# Nanobody mutants against a bacterial DUF924 protein

The target was a bacterial DUF924 domain-containing protein.

Target sequence: MQPWQPLITFWFGEETDDVTRAKRQAPLWWGKNSDTDALLASHFGELAAAAAAGELAHWADAAEGRLALILLLDQLPRNIHRGTPAAFAQDAKARDLCLKGLSLEADLALPPLGRVFFYLPLEHAESREQQARSVTLFEGLAAEQADGPARETFAGFADFARRHQVIVERFGRFPHRNAILGRQDTAEEAAFLLQPGSGF

Starting nanobody, numbered sequentially rather than by an antibody scheme: EVQLVESGGGLVQPGRSLTLSCAASGFTFSDYLMGWYRQAPGKQRELVAAILNGLTLSADSVKGRFTISRDNAKNSIYLQMNSLRPEDTALYYCARGSWDVDRGDYHVWGQGTQVTVSS

Folding the sequences together gives this model.
Amino acid sequence: MQPWQPLITFWFGEETDDVTRAKRQAPLWWGKNSDTDALLASHFGELAAAAAAGELAHWADAAEGRLALILLLDQLPRNIHRGTPAAFAQDAKARDLCLKGLSLEADLALPPLGRVFFYLPLEHAESREQQARSVTLFEGLAAEQADGPARETFAGFADFARRHQVIVERFGRFPHRNAILGRQDTAEEAAFLLQPGSGF
Amino acid sequence: EVQLVESGGGLVQPGRSLTLSCAASGFTFSDYLMGWYRQAPGKQRELVAAILNGLTLSADSVKGRFTISRDNAKNSIYLQMNSLRPEDTALYYCARGSWDVDRGDYHVWGQGTQVTVSS
């Protein structure tokens, strides 16, 4: 059994149907919950720290191992370090794993829902270029799905990618991160932050 | 509508055991973090144990004594409480750990079941 398998099994669950899987895992993936954060810290905190320290770099030799590293660097810090700069501190490493993995076509070896998380580091980038690439990848993934509920599910992920792009195109960054990172809001950002959904 | 109904509380002597149950309805049970919280008189509500996708988390104060379990077929979670102590006296709540992106952390709560540990 590969060392990343417990994380992959936990994160994606055991459903084989993508629509059912995305629905069942949605509270974990997209929910904000301090008990979920504590559970993740308890079971995967040491592994996330090892990934951040560069100690697990060899996992990237396998497509699923690369995905696990991306989860440990992009997703888990957002839970474990919620509300602090540490939540974003590993974003560049996760992005580099994603970009290198794309050049190796490592994402194509993964199931469609794995590819969603493989691409998320680009959606999280404060970069117009990476946002444009994120949107292209998510739209392509959705277009690959059969008509019906599967395509609708993945079109939803593409819609979130486009929503992220709109913000970065407008401001060059994510205003909802300003307070956490000690960055001063512009007047336009301050007005935007009063709107529902400005922080996703 | 989402409902969580706790049962199984009562008066017990120190050192004894008790099993709490929580029946859930109105949502897809297996999709959510579920947990037990408790609130002692004059204290803040605190996590006792939580379960998600086969992994559990327990508060340090109950680790080794309390066990959370889940039966998805019955839409229920349970709390097995062993070696009960007077400090375990509290109102025990079942909670769903679901979360709306726009609202911060959110737990749907039951009405609670009283556990009183005294000689």

All structures and binding outcomes here came from computed models of the interface, not from measurements.

## 1. S98Y and G104H

The first mutant combined S98Y and G104H in the binder's CDR3. S98 had only grazed target N33, and G104 had no consistent contact. The substitutions reduced predicted affinity sharply, so the starting design remained the incumbent. The mutant could not be placed reliably on the target. Both mutations added bulk, but neither could be blamed individually.

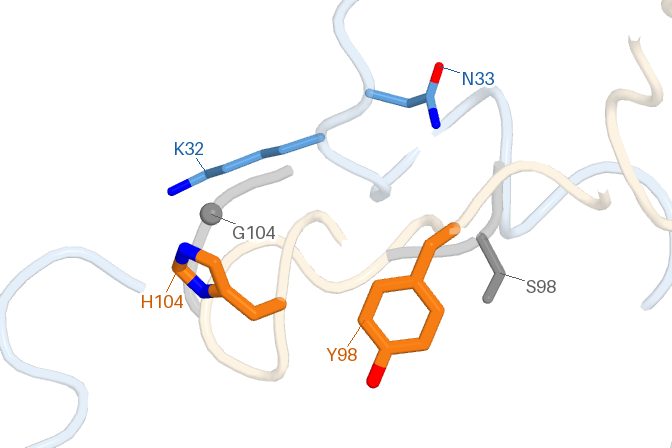
S98Y and G104H are shown with target K32 and N33, with old side chains in gray, new ones in orange and target residues in blue. Each close-up shows one of several predicted models, with close polar atoms joined by dashes; the discussion ignores those that don't recur across predictions.

## 2. L57Y

L57Y replaced a CDR2 leucine that lay against the target's helical residues A38 and L39. Versus the incumbent, this mutant was predicted to be a far weaker binder and was dropped. No dependable binding arrangement emerged. A rigid phenol ring may have been too large for the space that leucine filled beside the helix.

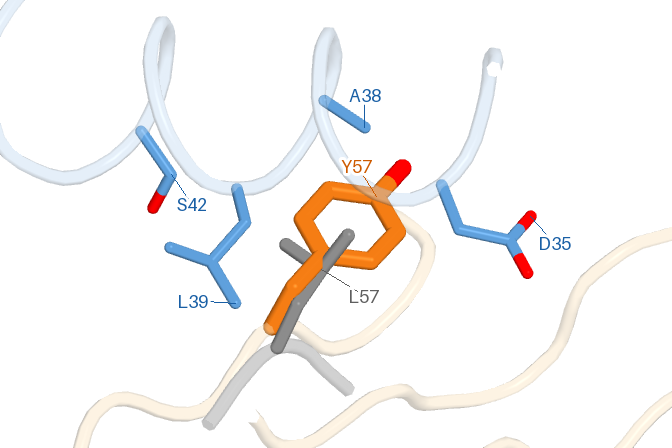
L57Y is shown with target D35, A38, L39 and S42.

## 3. L52I

L52I rearranged a CDR2 side chain that rested on target F10, also in a helix. Modelled engagement with the target faded severely, and leucine was kept. The binder's placement became uncertain. Isoleucine is as large as leucine and similarly hydrophobic but branches nearer the backbone, so shape probably mattered here.

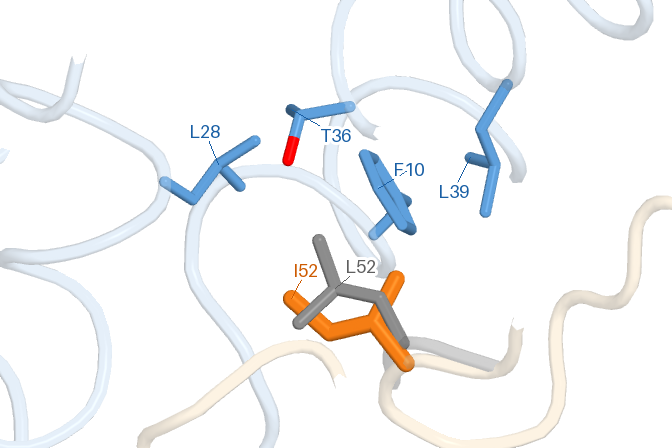
L52I is overlaid on the earlier design's pose, with target F10, L28, T36 and L39.

## 4. L55H

L55H altered the CDR2 leucine nestled among target F10, L39, H43 and F44. The mutation was predicted to make the nanobody bind much worse and was discarded. The model gave no trustworthy pose. This patch is largely hydrophobic, and burying a polar imidazole in it would likely cost favorable interactions with water.

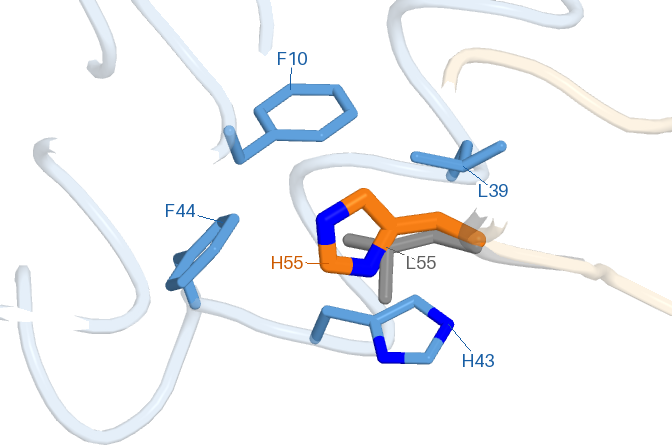
L55H is overlaid on the earlier design's pose, with target F10, L39, H43 and F44.

## 5. D102H

D102H replaced a CDR3 aspartate that had no persistent contact with the target. The substitution enhanced predicted affinity, and this mutant became the incumbent. H102 made no lasting contact either, so contacts did not explain the gain. Removing a negative charge might have changed the loop's conformation or its long-range electrostatics.

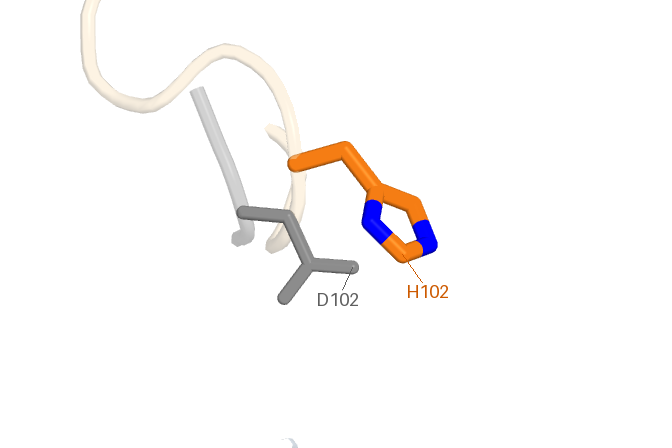
D102H is shown with the old binder overlaid on the new pose and no target residue near enough to draw.

## 6. N53Q

N53Q lengthened a CDR2 amide that touched target F10 and hydrogen-bonded to its backbone. Against the incumbent, the mutant was predicted to be the stronger binder, and N53Q was carried forward with D102H. Q53 made the same contacts. Its extra methylene may have let the amide reach the backbone with less strain.

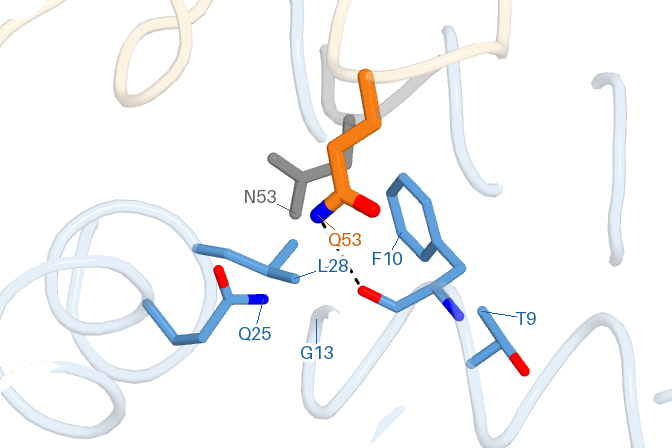
N53Q is shown with target T9, F10, G13, Q25 and L28.

## 7. L57Y with H102 and Q53

L57Y was tried on the updated incumbent, whose CDR2 leucine still contacted target A38 and L39. Predicted engagement fell steeply, and the mutation was rejected. This time tyrosine could be modelled against those same residues. Touching the same partners evidently did not mean fitting them as well, consistent with limited room along the helix.

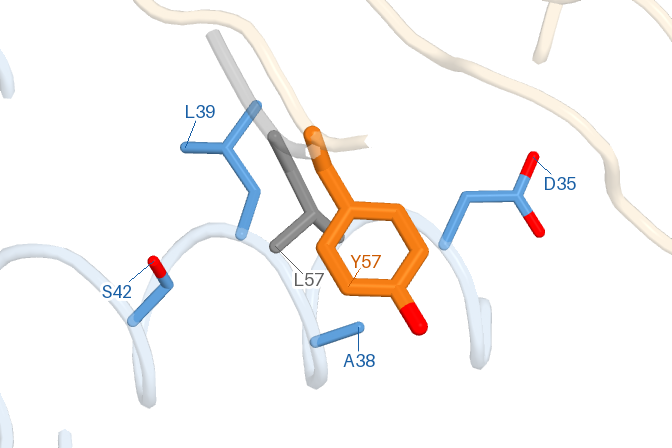
L57Y appears beside target D35, A38, L39 and S42.

## 8. L52Y

L52Y put an aromatic ring in place of the CDR2 leucine next to target F10. In the prediction, it made the nanobody bind far worse, so L52 stayed.

Y52 touched target F10 and L28, and contacts shifted elsewhere. Binder Q53 traded its hydrogen bond to the target F10 backbone for one to Q25, and binder W99 lost target A26 and W30. Binder L33 gained contact with target D35, and the backbone of binder S98 bonded to target N33. The larger ring probably pushed the nanobody into a less favorable position.

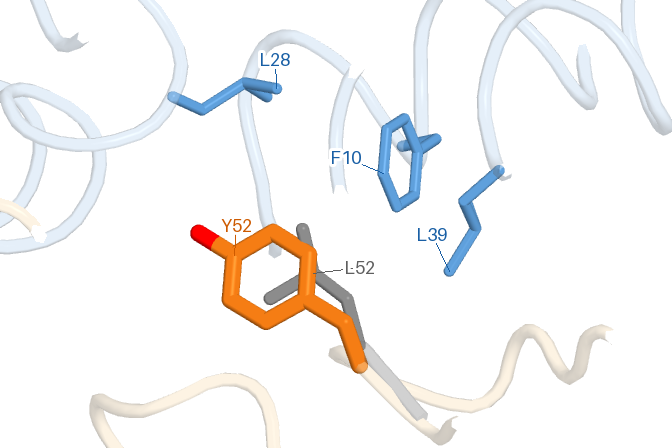
L52Y is shown with target F10, L28 and L39.

## 9. T56R

T56R placed a long, positive side chain on the CDR2 residue whose backbone hydrogen-bonded to target H43. The substitution was roughly neutral for predicted affinity, and the incumbent stood. R56 preserved the bond, presumably because a main-chain interaction depends little on the attached side chain.

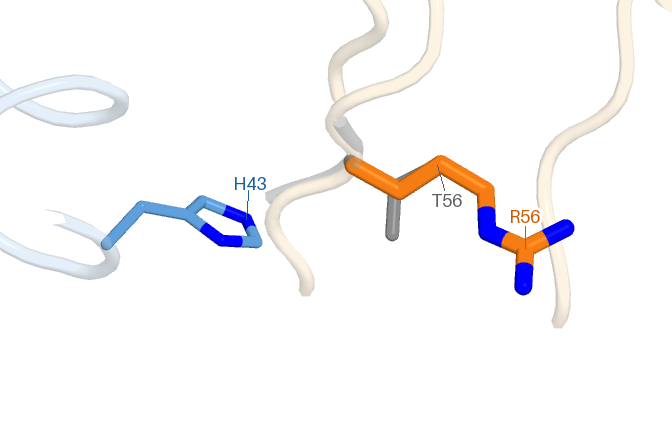
T56R is shown with target H43.

## 10. L55F

L55F enlarged the CDR2 residue that met target F10, L39, H43 and F44. Compared with the incumbent, the mutant was modelled as a much weaker binder and was set aside. F55 kept those partners, and binder L33 gained target T36, so no lost contact explained the drop. Taken with L55H, the result suggested that hydrophobicity alone was insufficient and that the patch suited a branched aliphatic chain better than a flat ring.

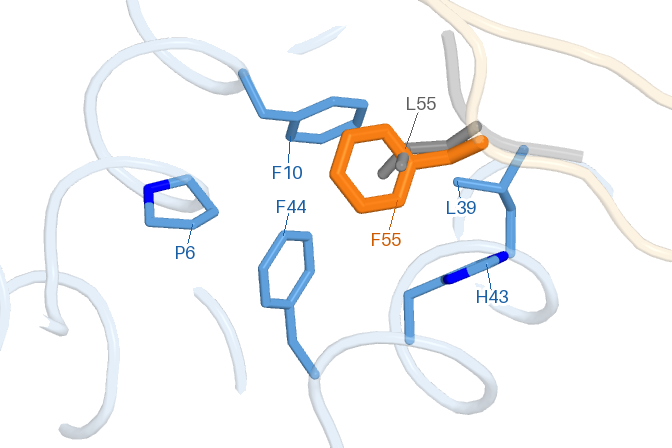
L55F is shown with target P6, F10, L39, H43 and F44.

## 11. D105H

D105H changed a CDR3 aspartate that, in this incumbent, lay against target loop residues G31 and K32 and hydrogen-bonded to the K32 backbone. Computed engagement weakened greatly, and aspartate was retained. H105 instead touched target K32 and N33 and bonded to N33. A compact carboxylate is a good acceptor for a backbone NH and may also have benefited from the nearby lysine's charge.

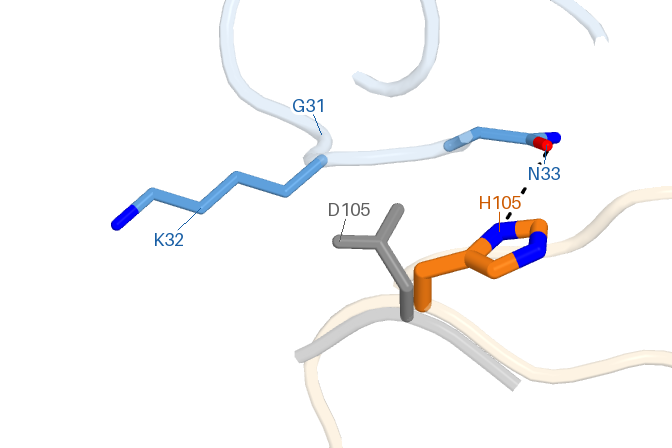
D105H is shown with target G31, K32 and N33.

## 12. D105Q

D105Q exchanged the same aspartate, with its contacts to target G31 and K32, for a longer, neutral amide. The mutation was predicted to make binding far worse and was not kept.

Q105 sat farther along the target, touching N33 and bonding to the backbone and side chain of S34. Binder L33 gained target T36, while binder W99 lost target A26. Both replacements at 105 gave up the negative charge and the bond to target K32, and their new hydrogen bonds apparently could not compensate.

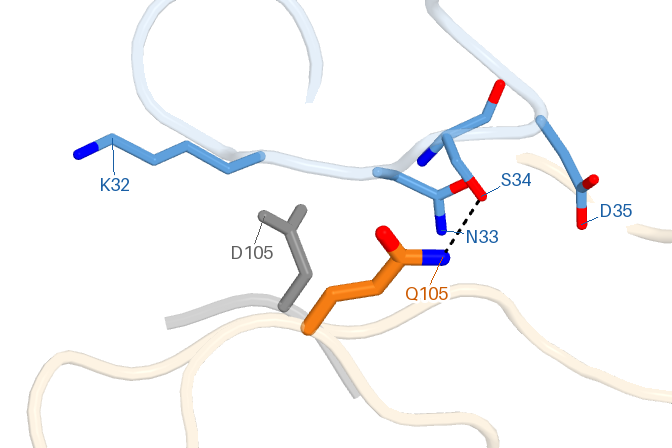
D105Q is shown with target K32, N33, S34 and D35, with the old binder overlaid on the new pose.

## 13. S30R, G97Q and H107Y

This mutant joined S30R in CDR1 with G97Q and H107Y in CDR3. The old residues had only brushed the target: S30 at target R24, G97 at target N33, and H107 at target N33 and D35. Together the substitutions enhanced predicted affinity, and all entered the incumbent.

Q97 now lay against target N33, while Y107 touched N33 and hydrogen-bonded to it and to target D35. R30 found no stable partner. The longer polar side chains in CDR3 plausibly reached this polar surface better, although no mutant separated the contributions.

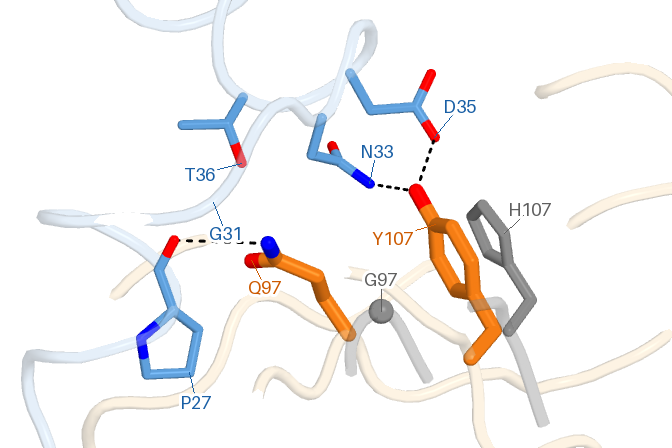
H107Y and G97Q are shown with target P27, G31, N33, D35 and T36.

## 14. L57F

L57F put phenylalanine at the CDR2 position facing target A38 and L39. Versus the incumbent, the mutant was expected to be a far weaker binder, and leucine remained. F57 kept those contacts and added target S42. Binder R30 formed a salt bridge with target E14, while binder Y107 stopped packing against target N33. Since phenylalanine lacks tyrosine's hydroxyl, the ring itself was the likely problem in both L57F and L57Y.

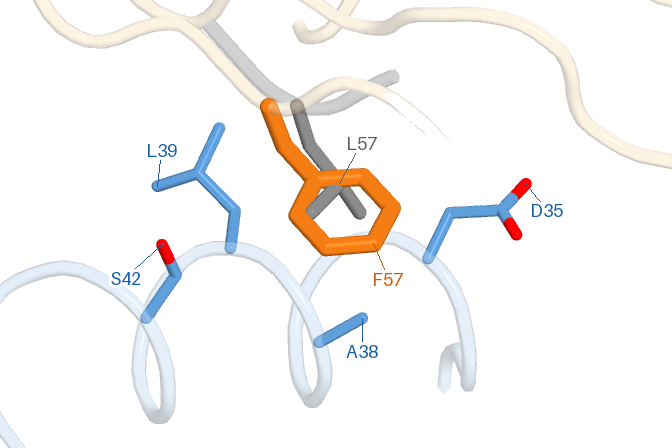
L57F is shown with target D35, A38, L39 and S42.

## 15. T56Y

T56Y introduced a ring where the CDR2 backbone bonded to target H43. Predicted engagement held about steady, and the incumbent was unchanged. The backbone bond survived, although binder Y107 lost its packing against target N33. As with T56R, the side chain seemed to matter little, in contrast to those of its leucine neighbors.

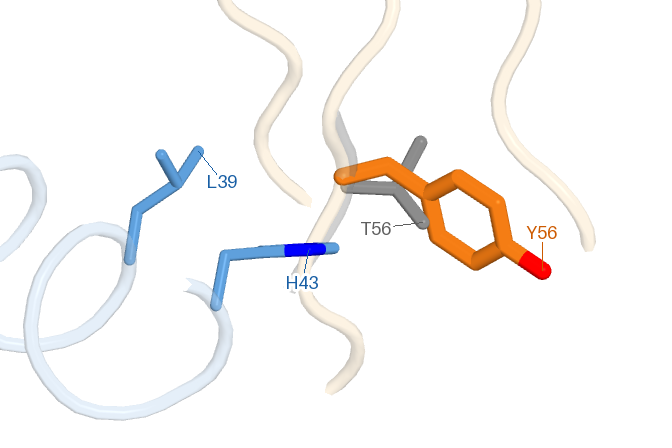
T56Y is shown with target L39 and H43.

## 16. F29V and R30S

In CDR1, F29V shrank a hydrophobic side chain and R30S restored the starting serine. Neither old residue had touched the target consistently. The pair was predicted to make the nanobody bind better, and the mutant became the incumbent.

V29 and S30 also lacked steady contacts, but binder L33 gained target D35 and T36, while binder Y107 no longer packed against target N33. CDR1 may have settled differently, an indirect effect that could not be assigned to either mutation alone.

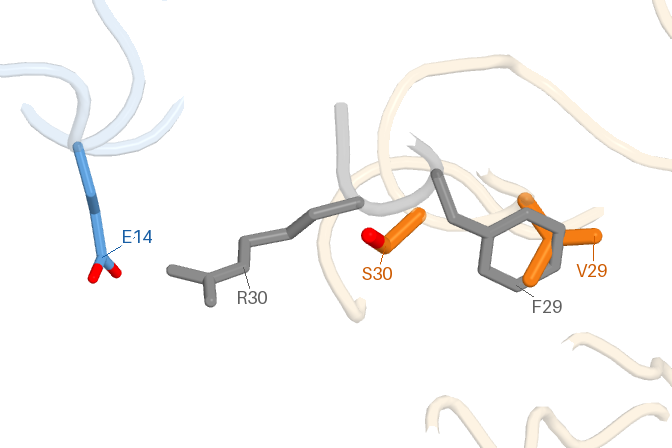
R30S and F29V are shown with target E14.

## 17. D31G

D31G removed a CDR1 side chain that leaned on the target's helical R24 and formed a salt bridge with it. The substitution reduced predicted affinity, so D31 was kept. Glycine left only a glancing contact with target R24. Losing the charge pair was the likely cause, perhaps along with added loop flexibility.

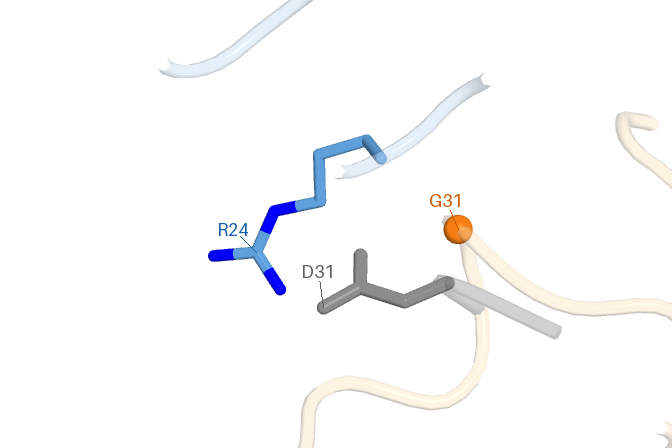
D31G is shown with target R24.

## 18. Q53N

Q53N shortened the CDR2 glutamine, which touched target F10, bonded to its backbone and by now also bonded to target Q25. Relative to the incumbent, the mutant was predicted to be the weaker binder, and glutamine stayed. N53 retained the F10 interactions but lacked the Q25 bond. Glutamine had also been favored in mutant 6 without that bond, so its length probably helped in more than one way.

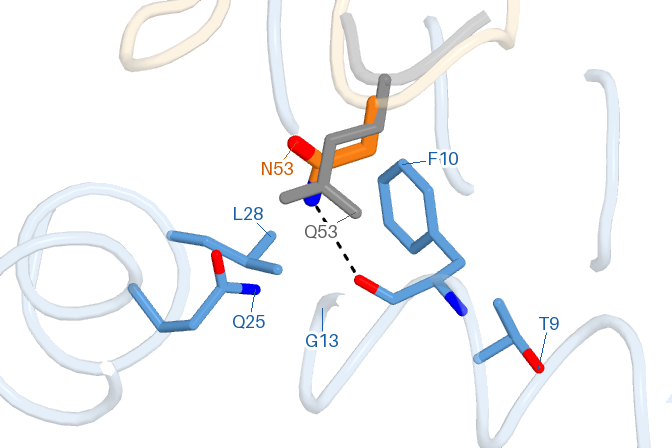
Q53N is shown with target T9, F10, G13, Q25 and L28.

## The best design

The best design overall was mutant 16, which differed from the start by F29V, N53Q, G97Q, D102H and H107Y. It was predicted to bind far better than the starting nanobody, and its interface was modelled with confidence.

Final sequence: EVQLVESGGGLVQPGRSLTLSCAASGFTVSDYLMGWYRQAPGKQRELVAAILQGLTLSADSVKGRFTISRDNAKNSIYLQMNSLRPEDTALYYCARQSWDVHRGDYYVWGQGTQVTVSS

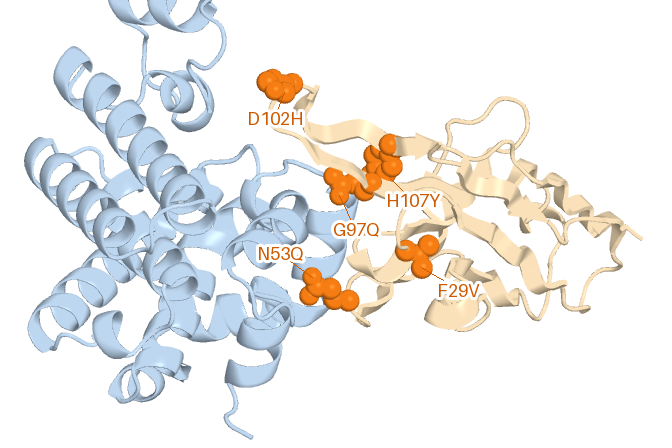
The final complex is shown with the target in pale blue, the binder in pale orange and the side chains that differ from the start as orange spheres.

## What this target wants from a binder

The predictions favored leucine at binder positions 52, 55 and 57, covering the target's helical surface at F10, A38, L39, H43 and F44. Beside them, glutamine was preferred to asparagine at 53, reaching both the target F10 backbone and Q25. Position 56 bonded through its backbone and tolerated arginine or tyrosine.

Polar contacts favored aspartate at binder 31, paired with target R24, and at binder 105, against the target K32 backbone. Binder Q97 and Y107, favored as part of a combined change, supplied long polar side chains for the target's N33 and D35 region. Binder L33, framework Y37 and L47 also met target D35, while binder W99 covered target A26, P27, W30 and G31, though these positions were never varied. Binder H102 and V29 belonged to the favored design without steady contacts of their own.

The changes to avoid, according to the predictions, were rings at binder 52, 55 or 57, isoleucine at 52, a shorter amide at 53, and loss of the aspartates at 31 and 105.